# Side-chain replacements in a minibinder against endoribonuclease YbeY

The starting design is a 65-residue minibinder modelled against endoribonuclease YbeY from Chloroflexota. Its strands lie along a long target loop, and its helix rests against a target helix and sheet.

Target sequence: MSIKVLNHKHEITMTRQQESIIRKAAEYTLYKENSSSKNVHVVITDDEEMQTLNFKFKGENTVTDVLSFNNNTDNEQNWPPNDLEFENILGEVVICLPQVVRQSLNKNVNLSRELALLTIHGILHLLGYDHETQNEEYIMFGKTSNILNKIYPNE

Starting binder sequence: MKEDLKLKQSKKGEIYISYDGRRLRAERNENGKWDVFEGDRLVAEVEASEDSSIIVLFEIFKVLD

Predicted structure:
Amino acid sequence: MSIKVLNHKHEITMTRQQESIIRKAAEYTLYKENSSSKNVHVVITDDEEMQTLNFKFKGENTVTDVLSFNNNTDNEQNWPPNDLEFENILGEVVICLPQVVRQSLNKNVNLSRELALLTIHGILHLLGYDHETQNEEYIMFGKTSNILNKIYPNE
Amino acid sequence: MKEDLKLKQSKKGEIYISYDGRRLRAERNENGKWDVFEGDRLVAEVEASEDSSIIVLFEIFKVLD
Repeated sequence: MSIKVLNHKHEITMTRQQESIIRKAAEYTLYKENSSSKNVHVVITDDEEMQTLNFKFKGENTVTDVLSFNNNTDNEQNWPPNDLEFENILGEVVICLPQVVRQSLNKNVNLSRELALLTIHGILHLLGYDHETQNEEYIMFGKTSNILNKIYPNE
Repeated sequence: MKEDLKLKQSKKGEIYISYDGRRLRAERNENGKWDVFEGDRLVAEVEASEDSSIIVLFEIFKVLD
């Protein structure tokens, strides 16, 4: 597996420890979900870019903390061309760091722990877990909690 | 239909993006930027140092949207 943690916004500062926690959370989640062959991009972004994504693809003109975009494309009408070799990328998890900072302060929780939680949640979403129904929500948050407890066993 | 974002990256480094009925292909050019095609038509040139589909998409939004 290859986890790329990418920050293309110069005004956003992310520590090496925060990057390491995101990487570990992603790696462990893929391992626990029998998906160790998959690659994931975790993109760190700001309020403006997140609001744009959330509006265009979720219809909500607000900032949110995490969005996931799966690379699972049906090969409809031969697009992308089916004779190409493709990277084994599960998808991209997009995290709005300023929003996560604000919500971790409001919840009085550790920022690195909140980043790990959102990374796990985002990857489970890429793997096809959802929270559209109460049962789906229960399953997804239960898995997130179990994985997070392995990373932070005394919390 | 809904606006579904679909992303794929070839092993040659081409990035395929589909949203809102548009089908875009981005590929590195000789200057290290990305040429963005819709079919055979070059529709944009964008600058992104990272090979992430989402990051390239953000730059596409600045030009096409």

Binder Q9 and K11 pair their backbones with target E87 and E85, while binder Y16, S18 and R23 surround target W79. On the binder helix, I54 and I55 cover hydrophobic strand residues of the target, and F58 and F61 face the target helix spanning E49 to F57.

All structures and outcomes here are a model's predictions, not experimental measurements. Replacements are always in the binder, and each variant is compared with the baseline, the best design up to that point.

## 1. E3K, L5I, K6E, I17A

Binder L5 rests on target F57 and F69, and K6 on target T73, while E3 and I17 only graze the target. The variant is expected to reduce affinity sharply.

I5 keeps both aromatic partners, but E6 leaves target T73 and binder L57 loses target F57. Branching near the backbone at position 5 may disturb this cluster, although no replacement is isolated.

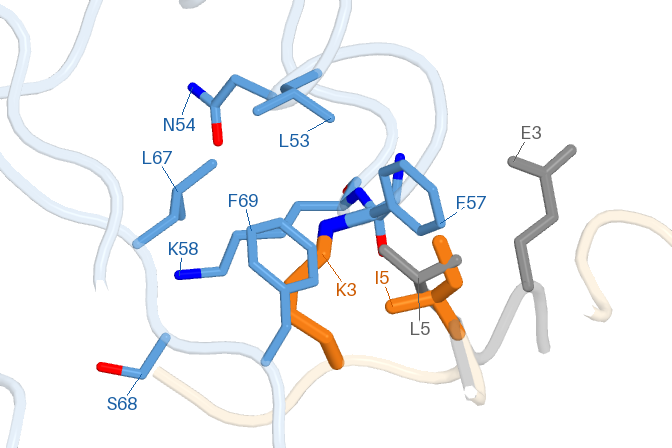
L5I and E3K near target F57 and F69, with old side chains gray, new ones orange and target residues blue. In every panel, a dashed line is a polar contact in that particular model; the text follows the consensus of the predictions, so the two can differ.

## 2. E3P, Q9M, I54V, I55M

Binder I54 covers target V43, F69, E92 and V94, and I55 meets target L6, H8 and V43. Q9 touches target E87 and I89; E3 is peripheral. The predicted effect is negative.

P3 settles against target K56 and F57, and M9 keeps its backbone pairing. However, V54 loses target V43 and F69, and M55 retains only target H8, suggesting that poorer hydrophobic coverage is the cost.

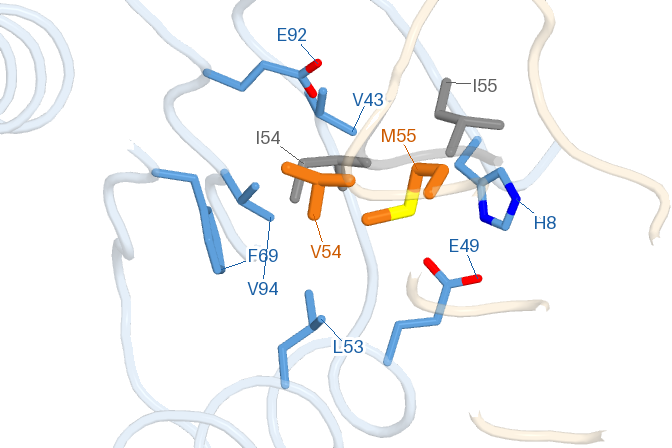
I54V and I55M with target H8, V43, F69 and V94.

## 3. M1Q, Q9M, R23K

Binder M1 has no stable partner, Q9 pairs with target E87, and R23 lies on target W79 while hydrogen-bonding to target Q77. The combination is predicted to be neutral.

M9 preserves the pairing, which needs no particular side chain, and K23 stays on the tryptophan. The hydrogen bonds to target Q77 and E92 disappear, so they seem dispensable here.

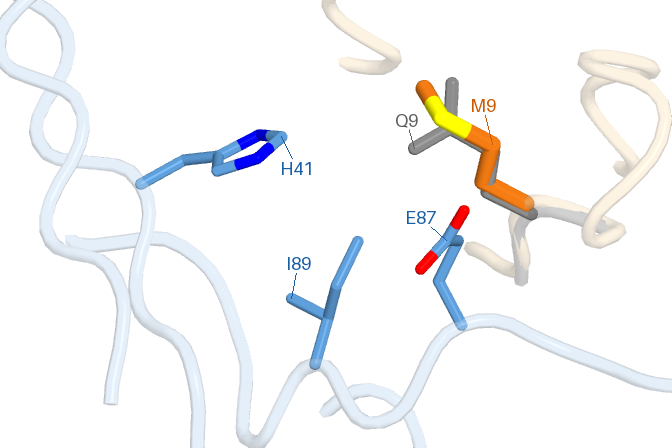
Q9M beside target H41, E87 and I89.

## 4. L7I, R23K, E50L

Binder L7 skims target F69 to N71, R23 contacts target Q77 and W79, and E50 brushes target L6. The predicted effect is strongly negative.

K23 forms a salt bridge with target E76. L50 reaches target H8, while binder F58 loses that histidine and I55 loses target L6. Since R23K is tolerated in variant 3, L7I or E50L is the likelier cause.

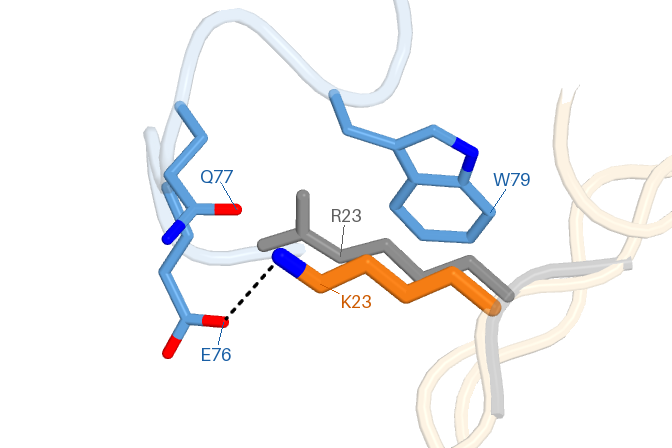
R23K with target E76, Q77 and W79.

## 5. E3D, K6G, L24M, D65F

Binder K6 touches target T73, D65 forms a salt bridge with target K56, and E3 and L24 make marginal contact. Affinity is expected to remain about the same.

The salt bridge and some helix packing are lost, but binder L7 gains a backbone hydrogen bond with target N72. These changes may offset one another.

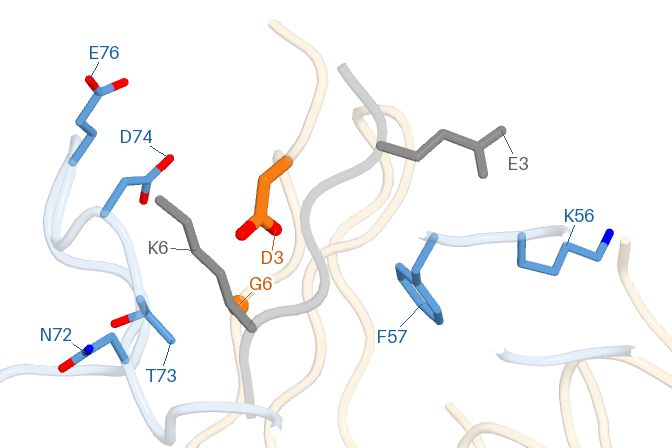
K6G and E3D near target K56, F57, N72 and T73.

## 6. K6R, S52N, S53A, I55V

Binder S52 and the backbone of S53 hydrogen-bond to target E92. K6 touches target T73, and I55 spans target L6, H8 and V43. The predicted effect is neutral.

R6 forms a salt bridge with target E76, and N52 bonds to target H41 and E92. These polar gains may compensate for the smaller V55, which reaches only target H8.

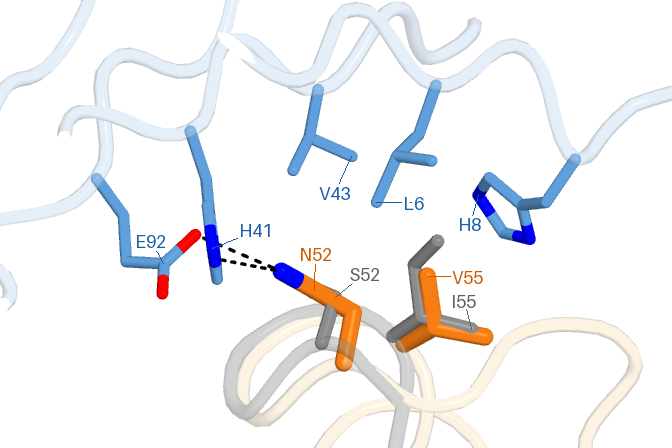
S52N and I55V with target L6, H8, H41, V43 and E92.

## 7. E3L, L7P, L57I

Binder L57 lies against target F57, whereas E3 and L7 touch the target lightly. This set is predicted to be highly deleterious.

L3 gains target K56 and F57, but binder I57 and Y19 both lose that phenylalanine. Proline also removes a backbone NH and may distort the first strand.

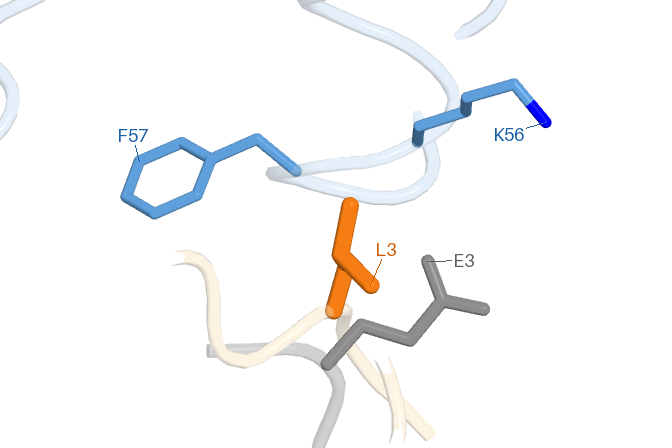
E3L beside target K56 and F57.

## 8. L5W, K11W, R23L

Binder L5 bridges target F57 and F69, K11 runs along target E85 to E87, and R23 meets target Q77 and W79. A large reduction in affinity is expected.

W5 loses target F69, W11 retains only target E85, and L23 only target W79. Tryptophan may be too bulky at position 5, and two positive charges vanish beside an acidic loop.

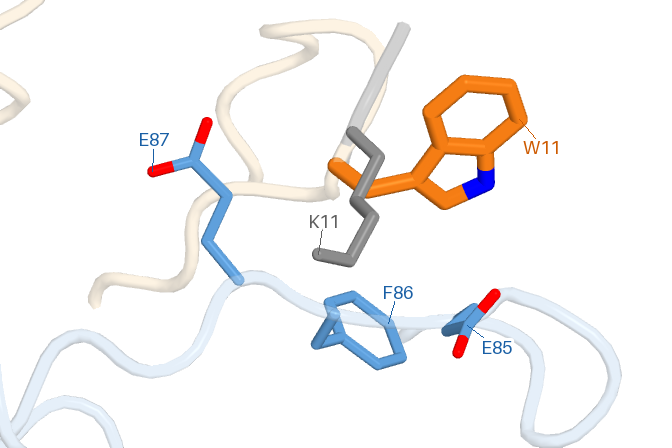
K11W with target E85, F86 and E87.

## 9. S52N, S53D, I55M, F61Y

Binder S52 and S53 bond to target E92, I55 covers target L6, H8 and V43, and F61 sits on target T52, K56 and F57. The predicted effect is markedly negative.

Y61 bonds to target E49 but leaves target F57, and M55 again keeps only target H8. D53 bonds to target H41 yet brings a negative charge close to target E92, where repulsion probably contributes.

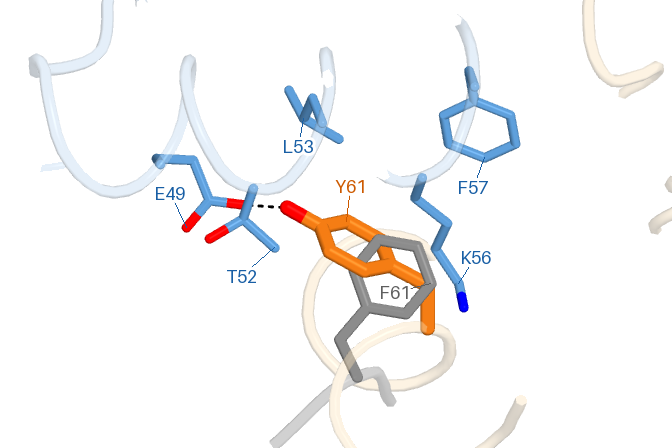
F61Y against target E49, T52, L53, K56 and F57.

## 10. R23K, S53A, F58L

Binder R23 contacts target Q77 and W79, the S53 backbone bonds to target E92, and F58 touches target H8, E49 and L53. The variant is expected to enhance affinity and becomes the baseline.

K23 stays on target W79, and A53 keeps the backbone bond. L58 retains target E49 and L53 without H8, while binder E3 gains target F57. The other two replacements appear in neutral variants, so a better fit of leucine is plausible but unproven.

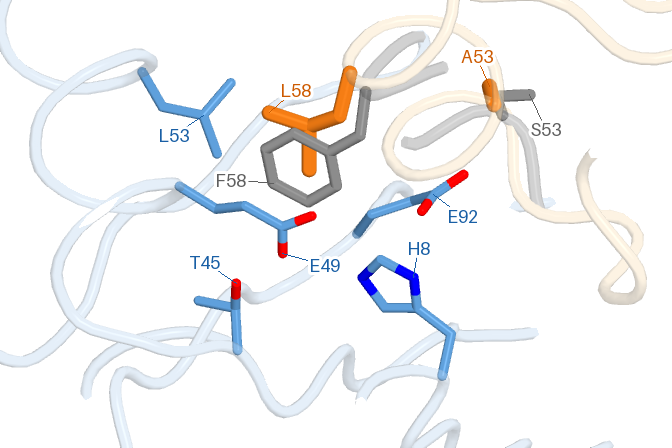
F58L and S53A with target H8, E49, L53 and E92.

## 11. K23L, I55V, L58F

Binder K23 lies on target W79, I55 on target L6, H8 and V43, and L58 on target E49 and L53. The replacements are predicted to be strongly deleterious.

F58 regains target H8, V55 loses target L6 and V43, and L23 still touches target W79. Reversing F58L may matter, as may losing the charge at position 23, which also happens in variant 8.

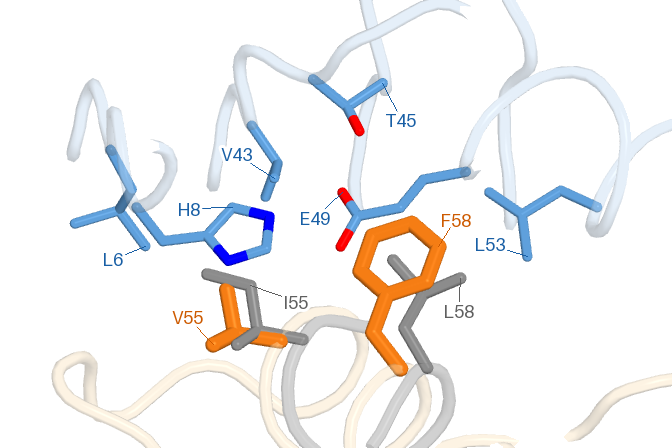
L58F and I55V with target L6, H8, V43, E49 and L53.

## 12. S52F, L58A, F61E

Binder S52 bonds to target E92, while L58 and F61 cover the target helix. Affinity is expected to fall steeply.

F52 exchanges its hydrogen bond for packing on target K4, L6, H41 and V43. E61 forms a salt bridge with target K56, but A58 scarcely reaches the helix. Lost hydrophobic bulk at 58 and 61 probably outweighs the gains.

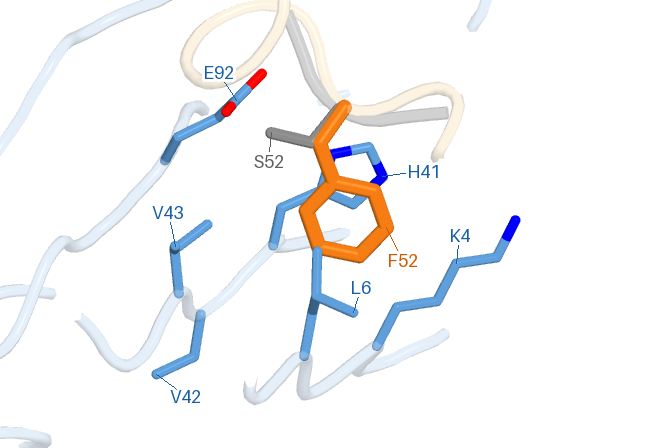
S52F among target K4, L6, H41, V43 and E92.

## 13. E50D, S52I, F61V

Binder E50 touches target L6, S52 bonds to target E92, and F61 covers target T52, K56 and F57. The predicted effect is negative and large.

D50 loses contact, I52 packs on target K4, L6 and H41 without the hydrogen bond, and V61 trades target K56 for L53. As in variant 12, a hydrophobic residue at 52 may be a poor neighbour for the glutamate.

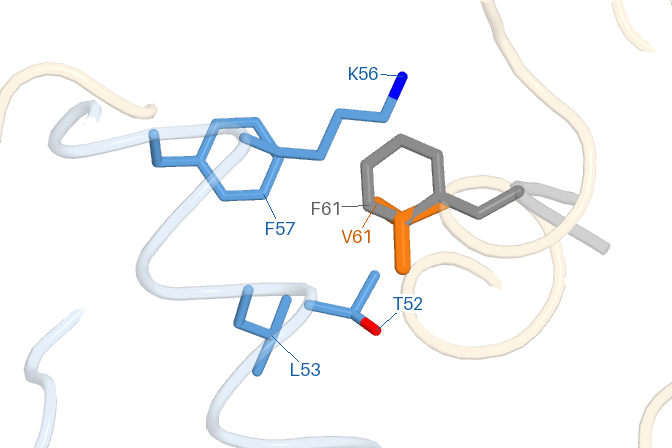
F61V with target T52, L53, K56 and F57.

## 14. M1Q, K8F, A53P, F61I

Binder M1 grazes target K58, K8 touches target P80 and F86, the A53 backbone bonds to target E92, and F61 covers target T52, K56 and F57. The combination is predicted to be beneficial and is carried forward as the baseline.

F8 adds target N72, T73, D74 and W79, and binder L7 bonds to target N72. P53 packs against target E92, I61 keeps all three partners, and binder K62 gains a salt bridge with target E49. The aromatic ring filling the loop is an attractive explanation, though it is not tested alone.

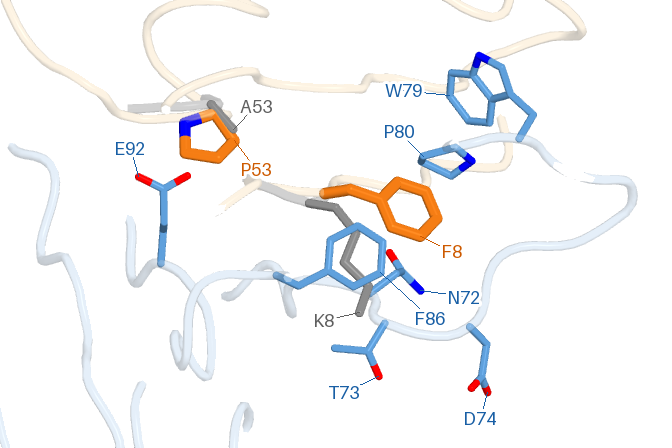
K8F and A53P with target N72, T73, D74, W79, P80, F86 and E92.

## 15. D4P, Q9M, K62R

Binder D4 has no stable partner, Q9 pairs with target E87, and K62 forms a salt bridge with target E49. No appreciable change in affinity is expected.

P4 stays clear of the target, and M9 keeps the pairing. R62 loses the salt bridge, which therefore seems to contribute little.

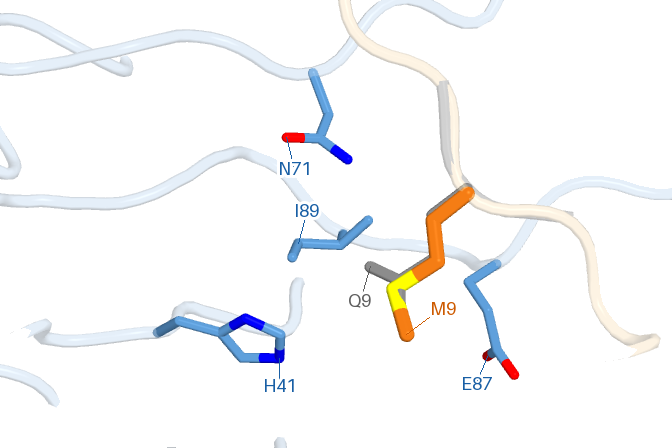
Q9M near target H41, N71, E87 and I89.

## 16. K2H, L7P, L24W, I61A

Binder K2 touches target K58, the L7 backbone bonds to target N72, L24 grazes target W79, and I61 covers target T52, K56 and F57. The predicted effect is severely negative.

P7 loses its hydrogen bonds, neighbouring F8 loses target N72 and D74, and A61 barely reaches the helix. Both the loop and helix contacts appear to suffer.

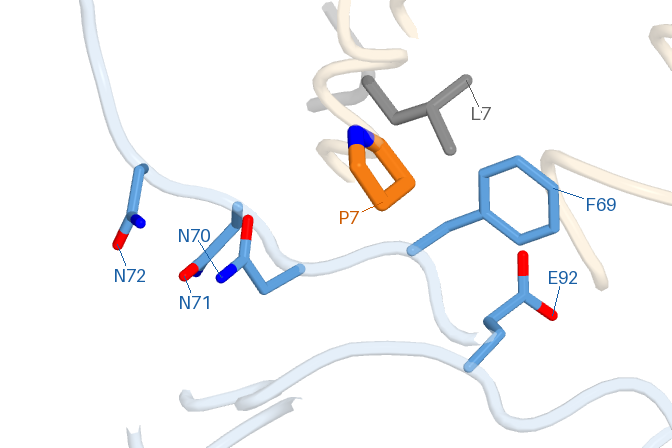
L7P beside target F69, N70, N71, N72 and E92.

## The resulting design

Variant 14 is the best overall, with a confidently predicted interface and higher expected affinity than the start. It carries M1Q, K8F, R23K, S53P, F58L and F61I.

Final binder sequence: QKEDLKLFQSKKGEIYISYDGRKLRAERNENGKWDVFEGDRLVAEVEASEDSPIIVLLEIIKVLD

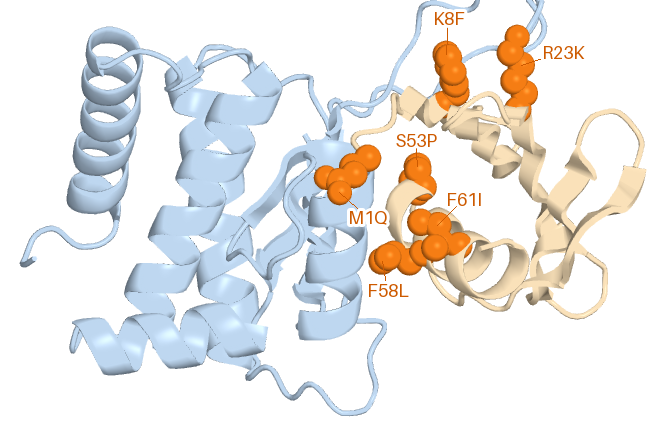
The final complex, with the target pale blue, the binder pale orange and side chains that differ from the start as orange spheres.

## What the target wants

These preferences are inferred from grouped replacements. Along the target loop, the predictions favor an aromatic residue at binder position 8, backbone pairing at 7, 9 and 11, and lysine or arginine at 23 over target W79. They favor keeping leucine at binder positions 5 and 57 against target F57, and at 7.

On the binder helix, they favor isoleucine at 54 and 55 over the target sheet, and leucine at 58 with isoleucine at 61 against the target helix. A small polar residue at binder position 52 suits target E92, and proline is accommodated at 53.

The predictions argue against proline at binder position 7, leucine at 23, hydrophobic residues at 52, an acid at 53, and small or polar side chains at 58 and 61. Peripheral salt bridges appear to matter less than preserving hydrophobic packing and backbone pairing.